The target is the Lrp/AsnC ligand binding domain-containing protein from Candidatus Bathyarchaeota archaeon.

Target sequence: MIFIVFADIEAAREKEAYLSVAEISKLPNVKGVYLTFGGHDFVVIHEAPDLASAVQTAVKIRNIPGVTDTETIICMDIHEVFGS

Starting nanobody, numbered sequentially along the chain: QVQLVESGGGLVQPGGSLRLSCAASGSISSGYLRGWYRQAPGKQRELVAHIFSSGTTLYADSVKGRFTISRDNAKNTVYLQMNSLKPEDTAVYYCNENDFSISSNGNRFRLGRNSWGQGTQVTVSS

Here is the predicted structure of the unmutated complex.
């Protein structure tokens, strides 16, 4: 399953958070990490077998020094919805 | 703010048991994810067990069948019962809590404020 994690960073700790964000991109279950301009500060796209595993990954991101909030969107492949 | 205080650590022989407690106080949210992490010297902090405010539990593979996470809502306390302890379980054990919520349509979840305890030492040695 694919999950999209949006994250916010406390402005005073951006340098510290960005170093850790680079390390997240190296994790095997991470499909991409992107800095964003707008509603959030960065986004992580990752794969997990279930919701419980996705929560563990989200907690790792939430615990990055300087991260203040995360929101994970649970994704469904469009072909799973339109199987015919 | 949520304050977390761990207790129950100590020295125990291999095969022994300990029960850790994590008492929460302050502004406790109705939706949370609370759990235990551990860190051995020179290693990264790793998940041991989680419990959601709903009562659903999750365990690391290394502790399944030996450790049990539980709670007492009246005391705002989460417990980790550790049985069949091994030398590799030696670590500082930390309590963690995150605000946790799921959207009404179930398509997203949020981890808000997080809090950590100061840790309690568990040593398994003969």
């Amino acid at each position: 399953m694919i999950f999209i994690v949006f994250a916010d960073i406390e402005a005073a700790r951006e340098k510290e958070a960005y170093l850790s964000v680079a390390e997240i991109s190296k994790l095997p279950n991470v499909k991409g990490v992107y800095l964003t301009f707008g509603g959030h500060d960065f986004v992580v796209i990752h794969e997990a077998p279930d919701l419980a595993s996705a929560v563990q990954t989200a907690v790792k991101i939430r615990n990055i020094p300087g991260v203040t909030d995360t929101e994970t969107i649970i994704c469904m492949d469009i072909h799973e919805v339109f199987g015919s | 703010q949520v304050q977390l205080v761990e207790s129950g650590g100590g020295l125990v022989q291999p095969g022994g048991s300990l029960r850790l407690s994590c008492a929460a106080s302050g502004s406790i949210s109705s939706g949370y994810l609370r759990g235990w992490y551990r860190q051995a010297p020179g290693k990264q902090r790793e998940l041991v067990a989680h419990i959601f405010s709903s009562g659903t539990t999750l365990y690391a593979d290394s502790v399944k069948g030996r450790f049990t996470i539980s709670r007492d809502n009246a005391k705002n306390t989460v417990y980790l019962q550790m049985n069949s302890l091994k030398p590799e379980d030696t670590a500082v054990y930390y309590c963690n809590e995150n605000d946790f919520s799921i959207s009404s349509n179930g398509n997203r979840f949020r981890l808000g404020r997080n809090s950590w305890g100061q840790g309690t030492q568990v040593t398994v040695s003969s």

All structures here, and the effect of every edit, come from computational prediction rather than measurement.

## Variant 1: G112R

G112, in the binder's CDR3, hydrogen-bonds through its backbone to target R62, and the edit gives it a long, positively charged side chain. Applied to the starting design, G112R is predicted to disfavor binding.

The variant has no reliable placement on the target, so the reason is an inference: arginine may be too bulky here, or the loop may need the backbone freedom of glycine. G112 stays.

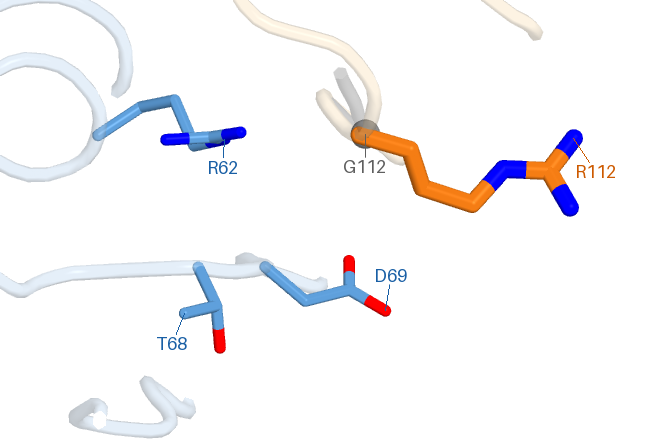
G112R near target R62, T68 and D69, with the old side chain in gray, the new one in orange and target residues in blue. Throughout, dashed lines are the polar contacts of just the one model drawn; the discussion ignores those that don't recur across predictions.

## Variant 2: L111P

Next door, binder L111 lies against A58, V59 and R62 on a target helix, while its backbone pairs with T70 on a target strand. L111P weakens predicted binding.

No convincing docked arrangement emerges. Proline lacks an amide hydrogen, constrains the backbone and cannot reach as far as leucine, so both the strand pairing and the fit against the helix probably suffer. The leucine is kept.

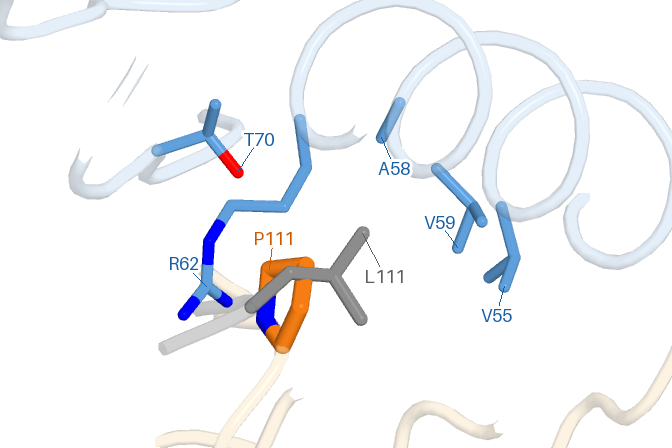
L111P with target V55, A58, V59, R62 and T70.

## Variant 3: L33F

L33, in the binder's CDR1, only grazes target V55 and V59, and phenylalanine puts a larger hydrophobic group there. Checked in silico, L33F looks like a downgrade.

The binder's position on the target becomes uncertain. A light contact need not mean there is room to spare, and the ring may disturb how the binder's own loops sit together. The edit is dropped.

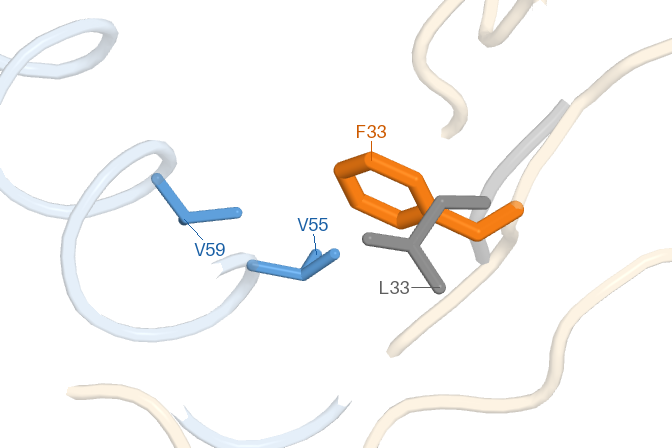
L33F beside target V55 and V59.

## Variant 4: L33P

The same binder leucine, at the fringe of target V55 and V59, now becomes proline. L33P is expected to weaken binding to the target.

Again the complex is too uncertain to read contacts from. Proline both shortens the side chain and restricts the backbone, which fits the idea that L33 helps shape the binding surface. The starting design remains the best so far.

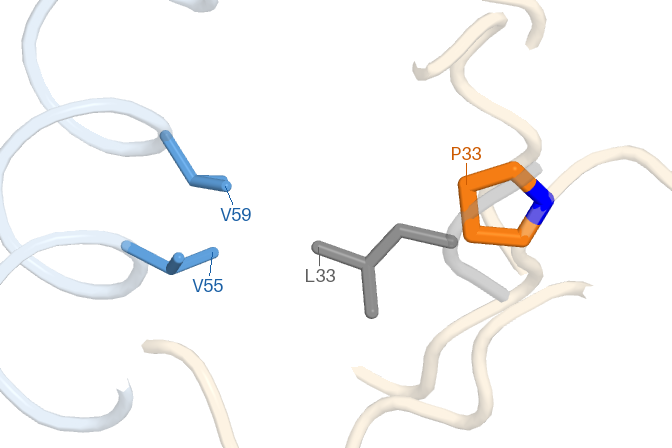
L33P beside target V55 and V59.

## Variant 5: L58D/Y59H

Two neighbors in the binder's CDR2 change together. L58 rests against target A52 and Q56, while Y59 has no consistent contact with the target. If I had to sum up the prediction for L58D/Y59H in a word, it would be better.

D58 now hydrogen-bonds to target Q56, and H59, like the tyrosine, makes no lasting contact. A carboxylate is a natural partner for a glutamine amide, so D58 is the more obvious explanation, but this variant cannot separate the two edits. Both are carried forward.

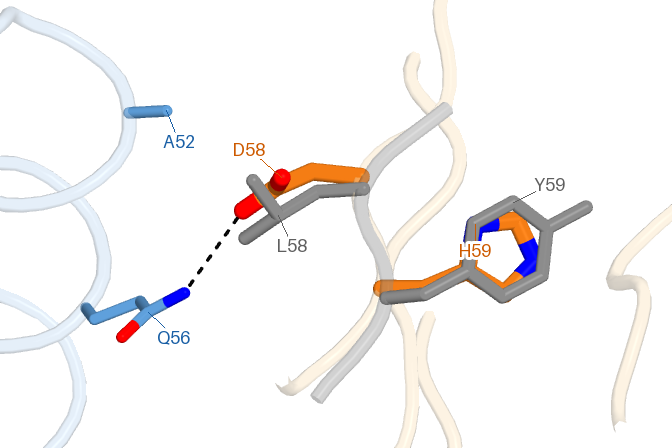
L58D/Y59H with target A52 and Q56.

## Variant 6: N98R

N98, near the start of the binder's CDR3, brushes target R62 and N63. Applied to the best design so far, N98R disfavors binding in the prediction.

There is no trustworthy bound structure to inspect. I suspect that a small polar residue fits this spot, whereas arginine crowds it and brings a like charge toward target R62. N98 is retained.

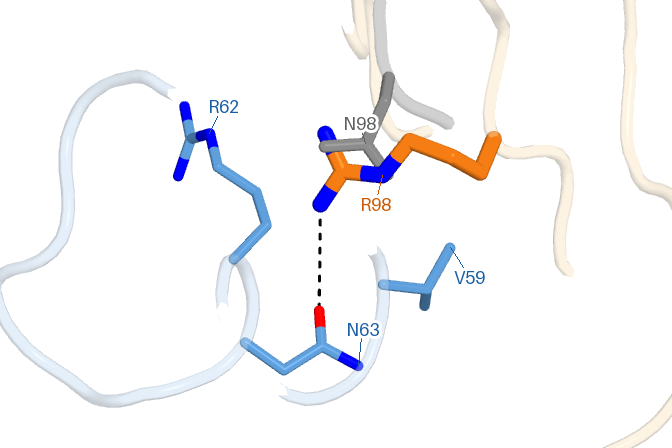
N98R near target V59, R62 and N63.

## Variant 7: S104P

Binder S104 lies in a stretch of CDR3 that does not steadily engage the target. S104P has essentially no effect on computed binding.

P104 does not engage the target either. Elsewhere, the framework residue Y37 loses a contact that it makes with target V59 in the best design so far, at no evident cost. This part of the loop seems to tolerate proline, but with nothing gained, the serine stays.

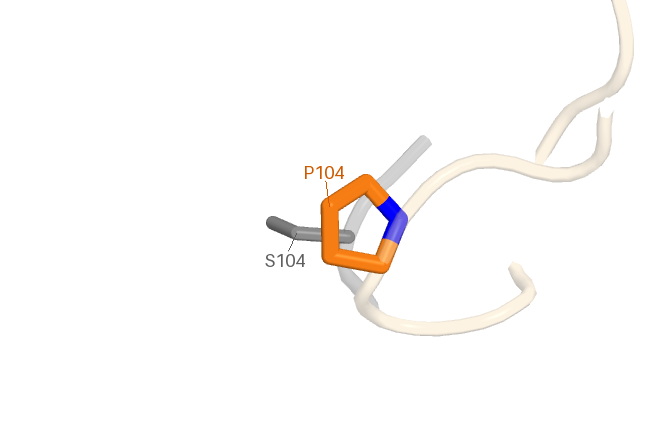
S104P, with no target residue close enough to be drawn.

## Variant 8: L111H

Histidine now replaces binder L111, which nestles against target A58, V59 and R62 and bonds to the backbone of T70. Tested in silico, L111H looks like a major downgrade.

The binder finds no well-defined position. Unlike proline, histidine can make ordinary backbone hydrogen bonds, so the side chain itself appears to matter. A flat, polar ring is probably a poor match for a surface made of alanine, valine and the aliphatic stem of an arginine. The edit is discarded.

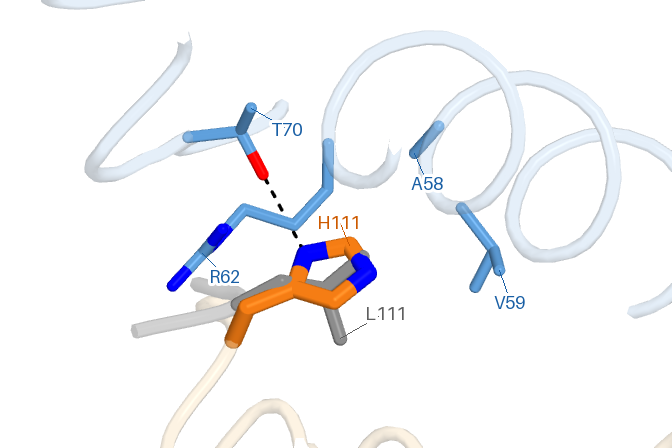
L111H with target A58, V59, R62 and T70.

## Variant 9: F52R

F52, in the binder's CDR2, leans on target V55, and the edit trades its aromatic ring for a flexible, charged side chain. F52R is predicted to strengthen binding to the target greatly.

R52 has no persistent contact with the target, so the contacts do not explain the gain. Removing the ring might let neighboring residues settle better, or arginine might suit a partly exposed position, but both are guesses. R52 joins D58 and H59 in the best design so far.

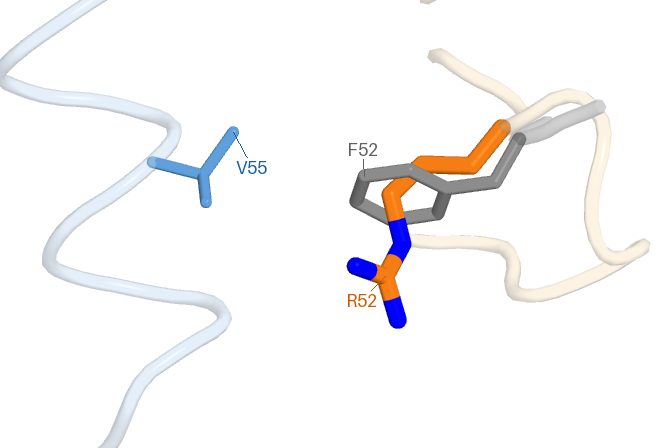
F52R beside target V55.

## Variant 10: N98L/G112Y

Both edits are in the binder's CDR3, where N98 lightly touches target R62 and N63 and the G112 backbone hydrogen-bonds to that same arginine. Summed up briefly, the prediction for N98L/G112Y is much worse.

The variant cannot be placed with any certainty, and neither edit can take the blame alone. Each position has already fared poorly with arginine, which suggests that the space around target R62 favors small binder residues. Neither edit is kept.

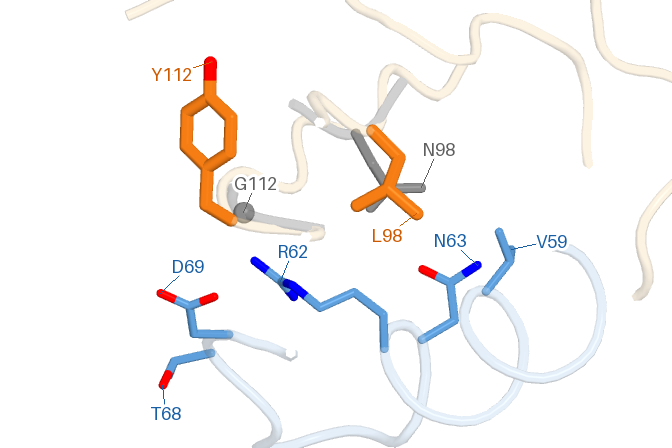
N98L/G112Y with target V59, R62, N63, T68 and D69.

## Variant 11: N114Q

N114, late in the binder's CDR3, lies against target R62 and hydrogen-bonds to N63. Glutamine keeps the amide and adds a methylene. Made in the best design so far, N114Q is computed to favor binding.

Q114 makes the same kinds of contact with the same partners, so no new interaction accounts for the improvement. The extra reach may let the amide meet target N63 with less strain. Q114 is carried forward.

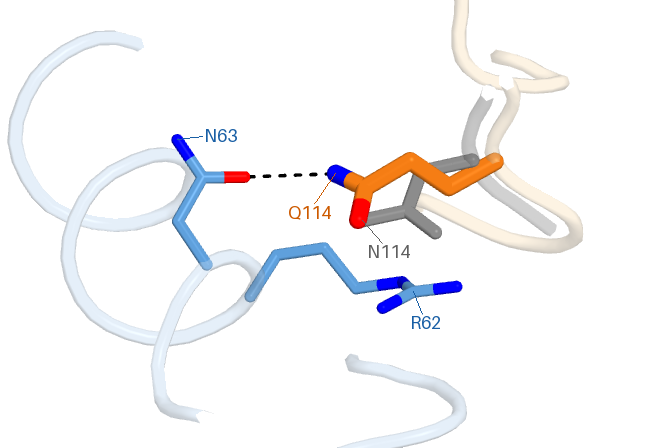
N114Q with target R62 and N63.

## Variant 12: L33V

Back in CDR1, binder L33, with its glancing contact to target V55 and V59, becomes the shorter, beta-branched valine. L33V sharply weakens modelled binding.

V33 still skims both target valines, and the losses appear elsewhere. Binder R108 and R110 no longer rest against target I73 and D69, respectively, and binder Q114 loses its hydrogen bond to target N63. With phenylalanine, proline and valine all disfavored, I infer that leucine's particular shape helps hold CDR3 in position. L33 stays.

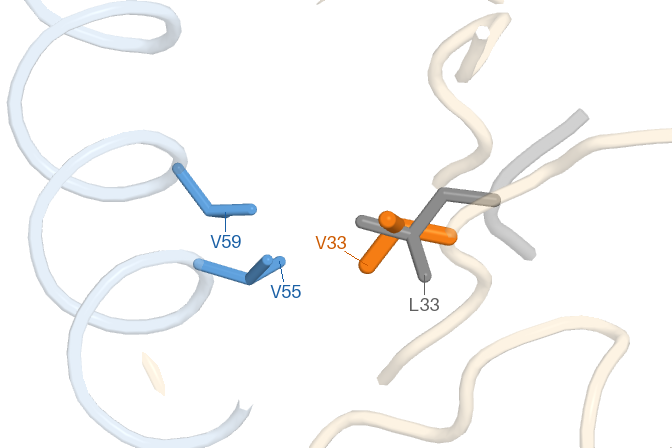
L33V beside target V55 and V59.

## Variant 13: L111F

Phenylalanine offers a larger but still hydrophobic replacement for binder L111, which contacts target A58, V59 and R62 and pairs with the T70 backbone. Checked in silico, L111F looks like a severe downgrade.

F111 keeps all of those contacts. Around it, binder N98 gains a hydrogen bond to target R62, and binder R110 shifts its packing from target D69 to E71. These changes do not readily explain so large a drop, though the ring may fit only by displacing its surroundings. Taken with proline and histidine, it suggests that the site wants leucine's size and shape as well as its hydrophobicity. L111 is retained.

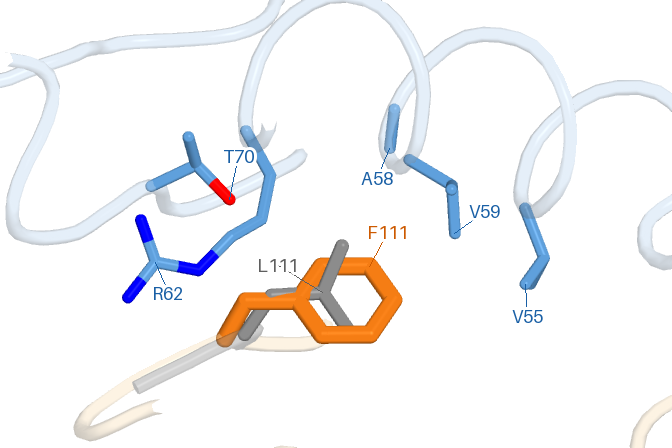
L111F with target V55, A58, V59, R62 and T70.

## Variant 14: D58L

Binder D58, which hydrogen-bonds to target Q56, reverts to the original leucine while H59 remains. D58L is expected to weaken binding to the target.

L58 touches target Q56 but cannot hydrogen-bond through its side chain. In the binder's framework, Y37 also loses contact with target V59, and L47 with target Q56. This variant isolates position 58 and shows that aspartate contributes in its own right, at least in this background, perhaps because its hydrogen bond keeps the framework close to the helix. D58 stays.

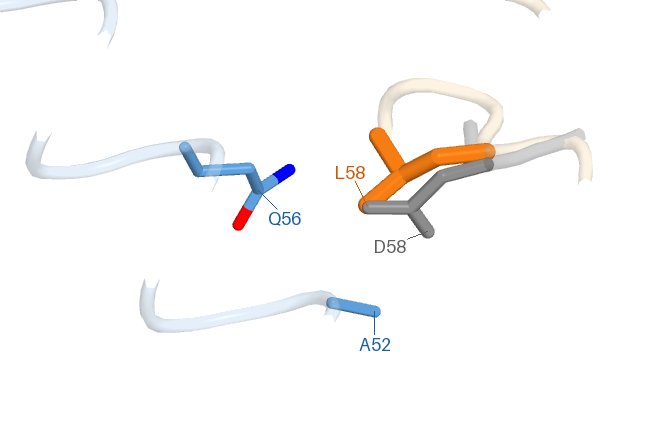
D58L with target A52 and Q56.

## Variant 15: F109N

F109, in the binder's CDR3, sits among target L51, A54, V55 and A58 on the helix and T72 on the strand, and its backbone pairs with that threonine. If I had to sum up F109N, predicted binding is far worse.

No dependable binding geometry remains. Asparagine is small and polar, so it would probably leave this largely hydrophobic hollow underfilled while burying an amide with few partners. The edit is not kept.

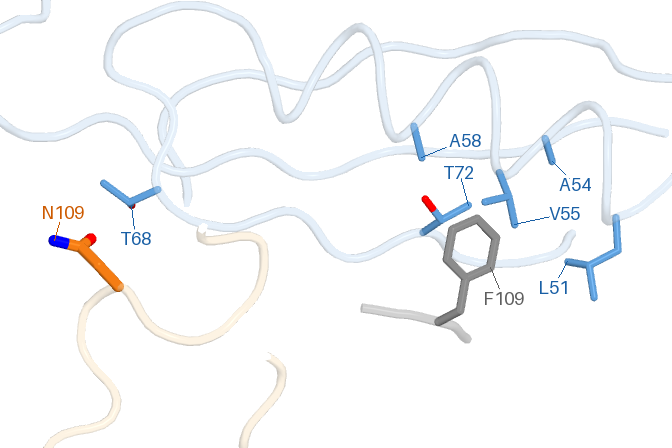
F109N, laid onto the earlier design's pose, with target L51, A54, V55, A58, T68 and T72.

## Variant 16: F109L

Leucine now replaces binder F109, keeping a hydrophobic side chain where the ring spans the target helix and T72. Applied to the best design so far, F109L strongly disfavors binding in the prediction.

Here too the docking is unresolved. Since leucine and asparagine both fall well short, hydrophobicity alone seems insufficient, and the site probably needs the ring's volume and flat shape. F109 stays.

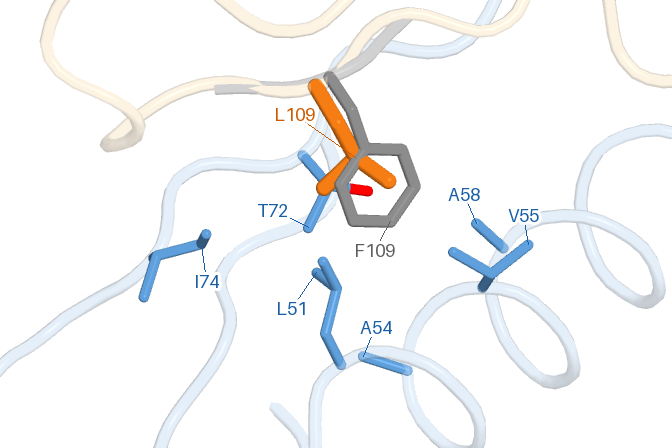
F109L with target L51, A54, V55, A58, T72 and I74.

## The final design

The best design overall is variant 11, which carries F52R/L58D/Y59H/N114Q. Its predicted binding is far better than that of the starting design, and its interface is modelled with moderate confidence.

Final sequence: QVQLVESGGGLVQPGGSLRLSCAASGSISSGYLRGWYRQAPGKQRELVAHIRSSGTTDHADSVKGRFTISRDNAKNTVYLQMNSLKPEDTAVYYCNENDFSISSNGNRFRLGRQSWGQGTQVTVSS

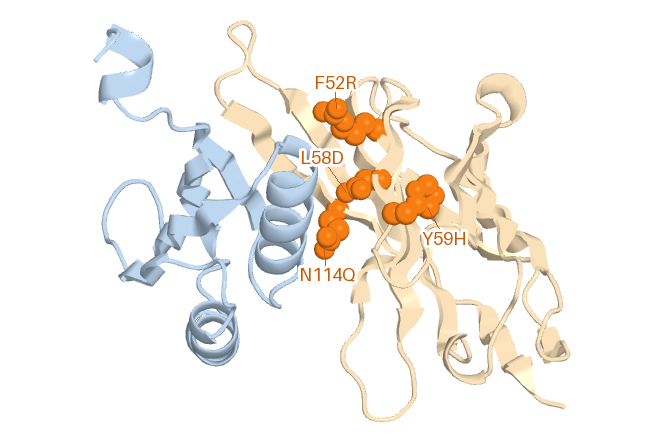
The whole final complex, with the target in pale blue, the binder in pale orange and the side chains that differ from the start as orange spheres.

## What this target wants from a binder

The predictions favor a CDR3 that runs along the target's strand, with binder N107, F109 and L111 pairing backbone to backbone with target I74, T72 and T70. From that segment, phenylalanine at 109 and leucine at 111 reach onto the hydrophobic face of the helix, and every replacement tried for either is disfavored. Binder R108 and R110 form salt bridges with target E71 and D69, while binder F100, Y37 and L47 lie along the helix, though no edit tests these positions.

Around that core, the predictions favor polar partners for the target's amides: aspartate at binder position 58 for target Q56, and glutamine at binder position 114 for target N63. Arginine is much preferred to phenylalanine at binder position 52, for reasons the contacts do not reveal, and the separate value of H59 is unknown.

The changes to avoid in the binder are larger residues at N98 and G112 near target R62, proline at the strand-pairing position 111, and seemingly conservative hydrophobic swaps at 33, 109 or 111. L33 is worth keeping despite its slight contact with the target, probably because it supports the loop that carries the interface.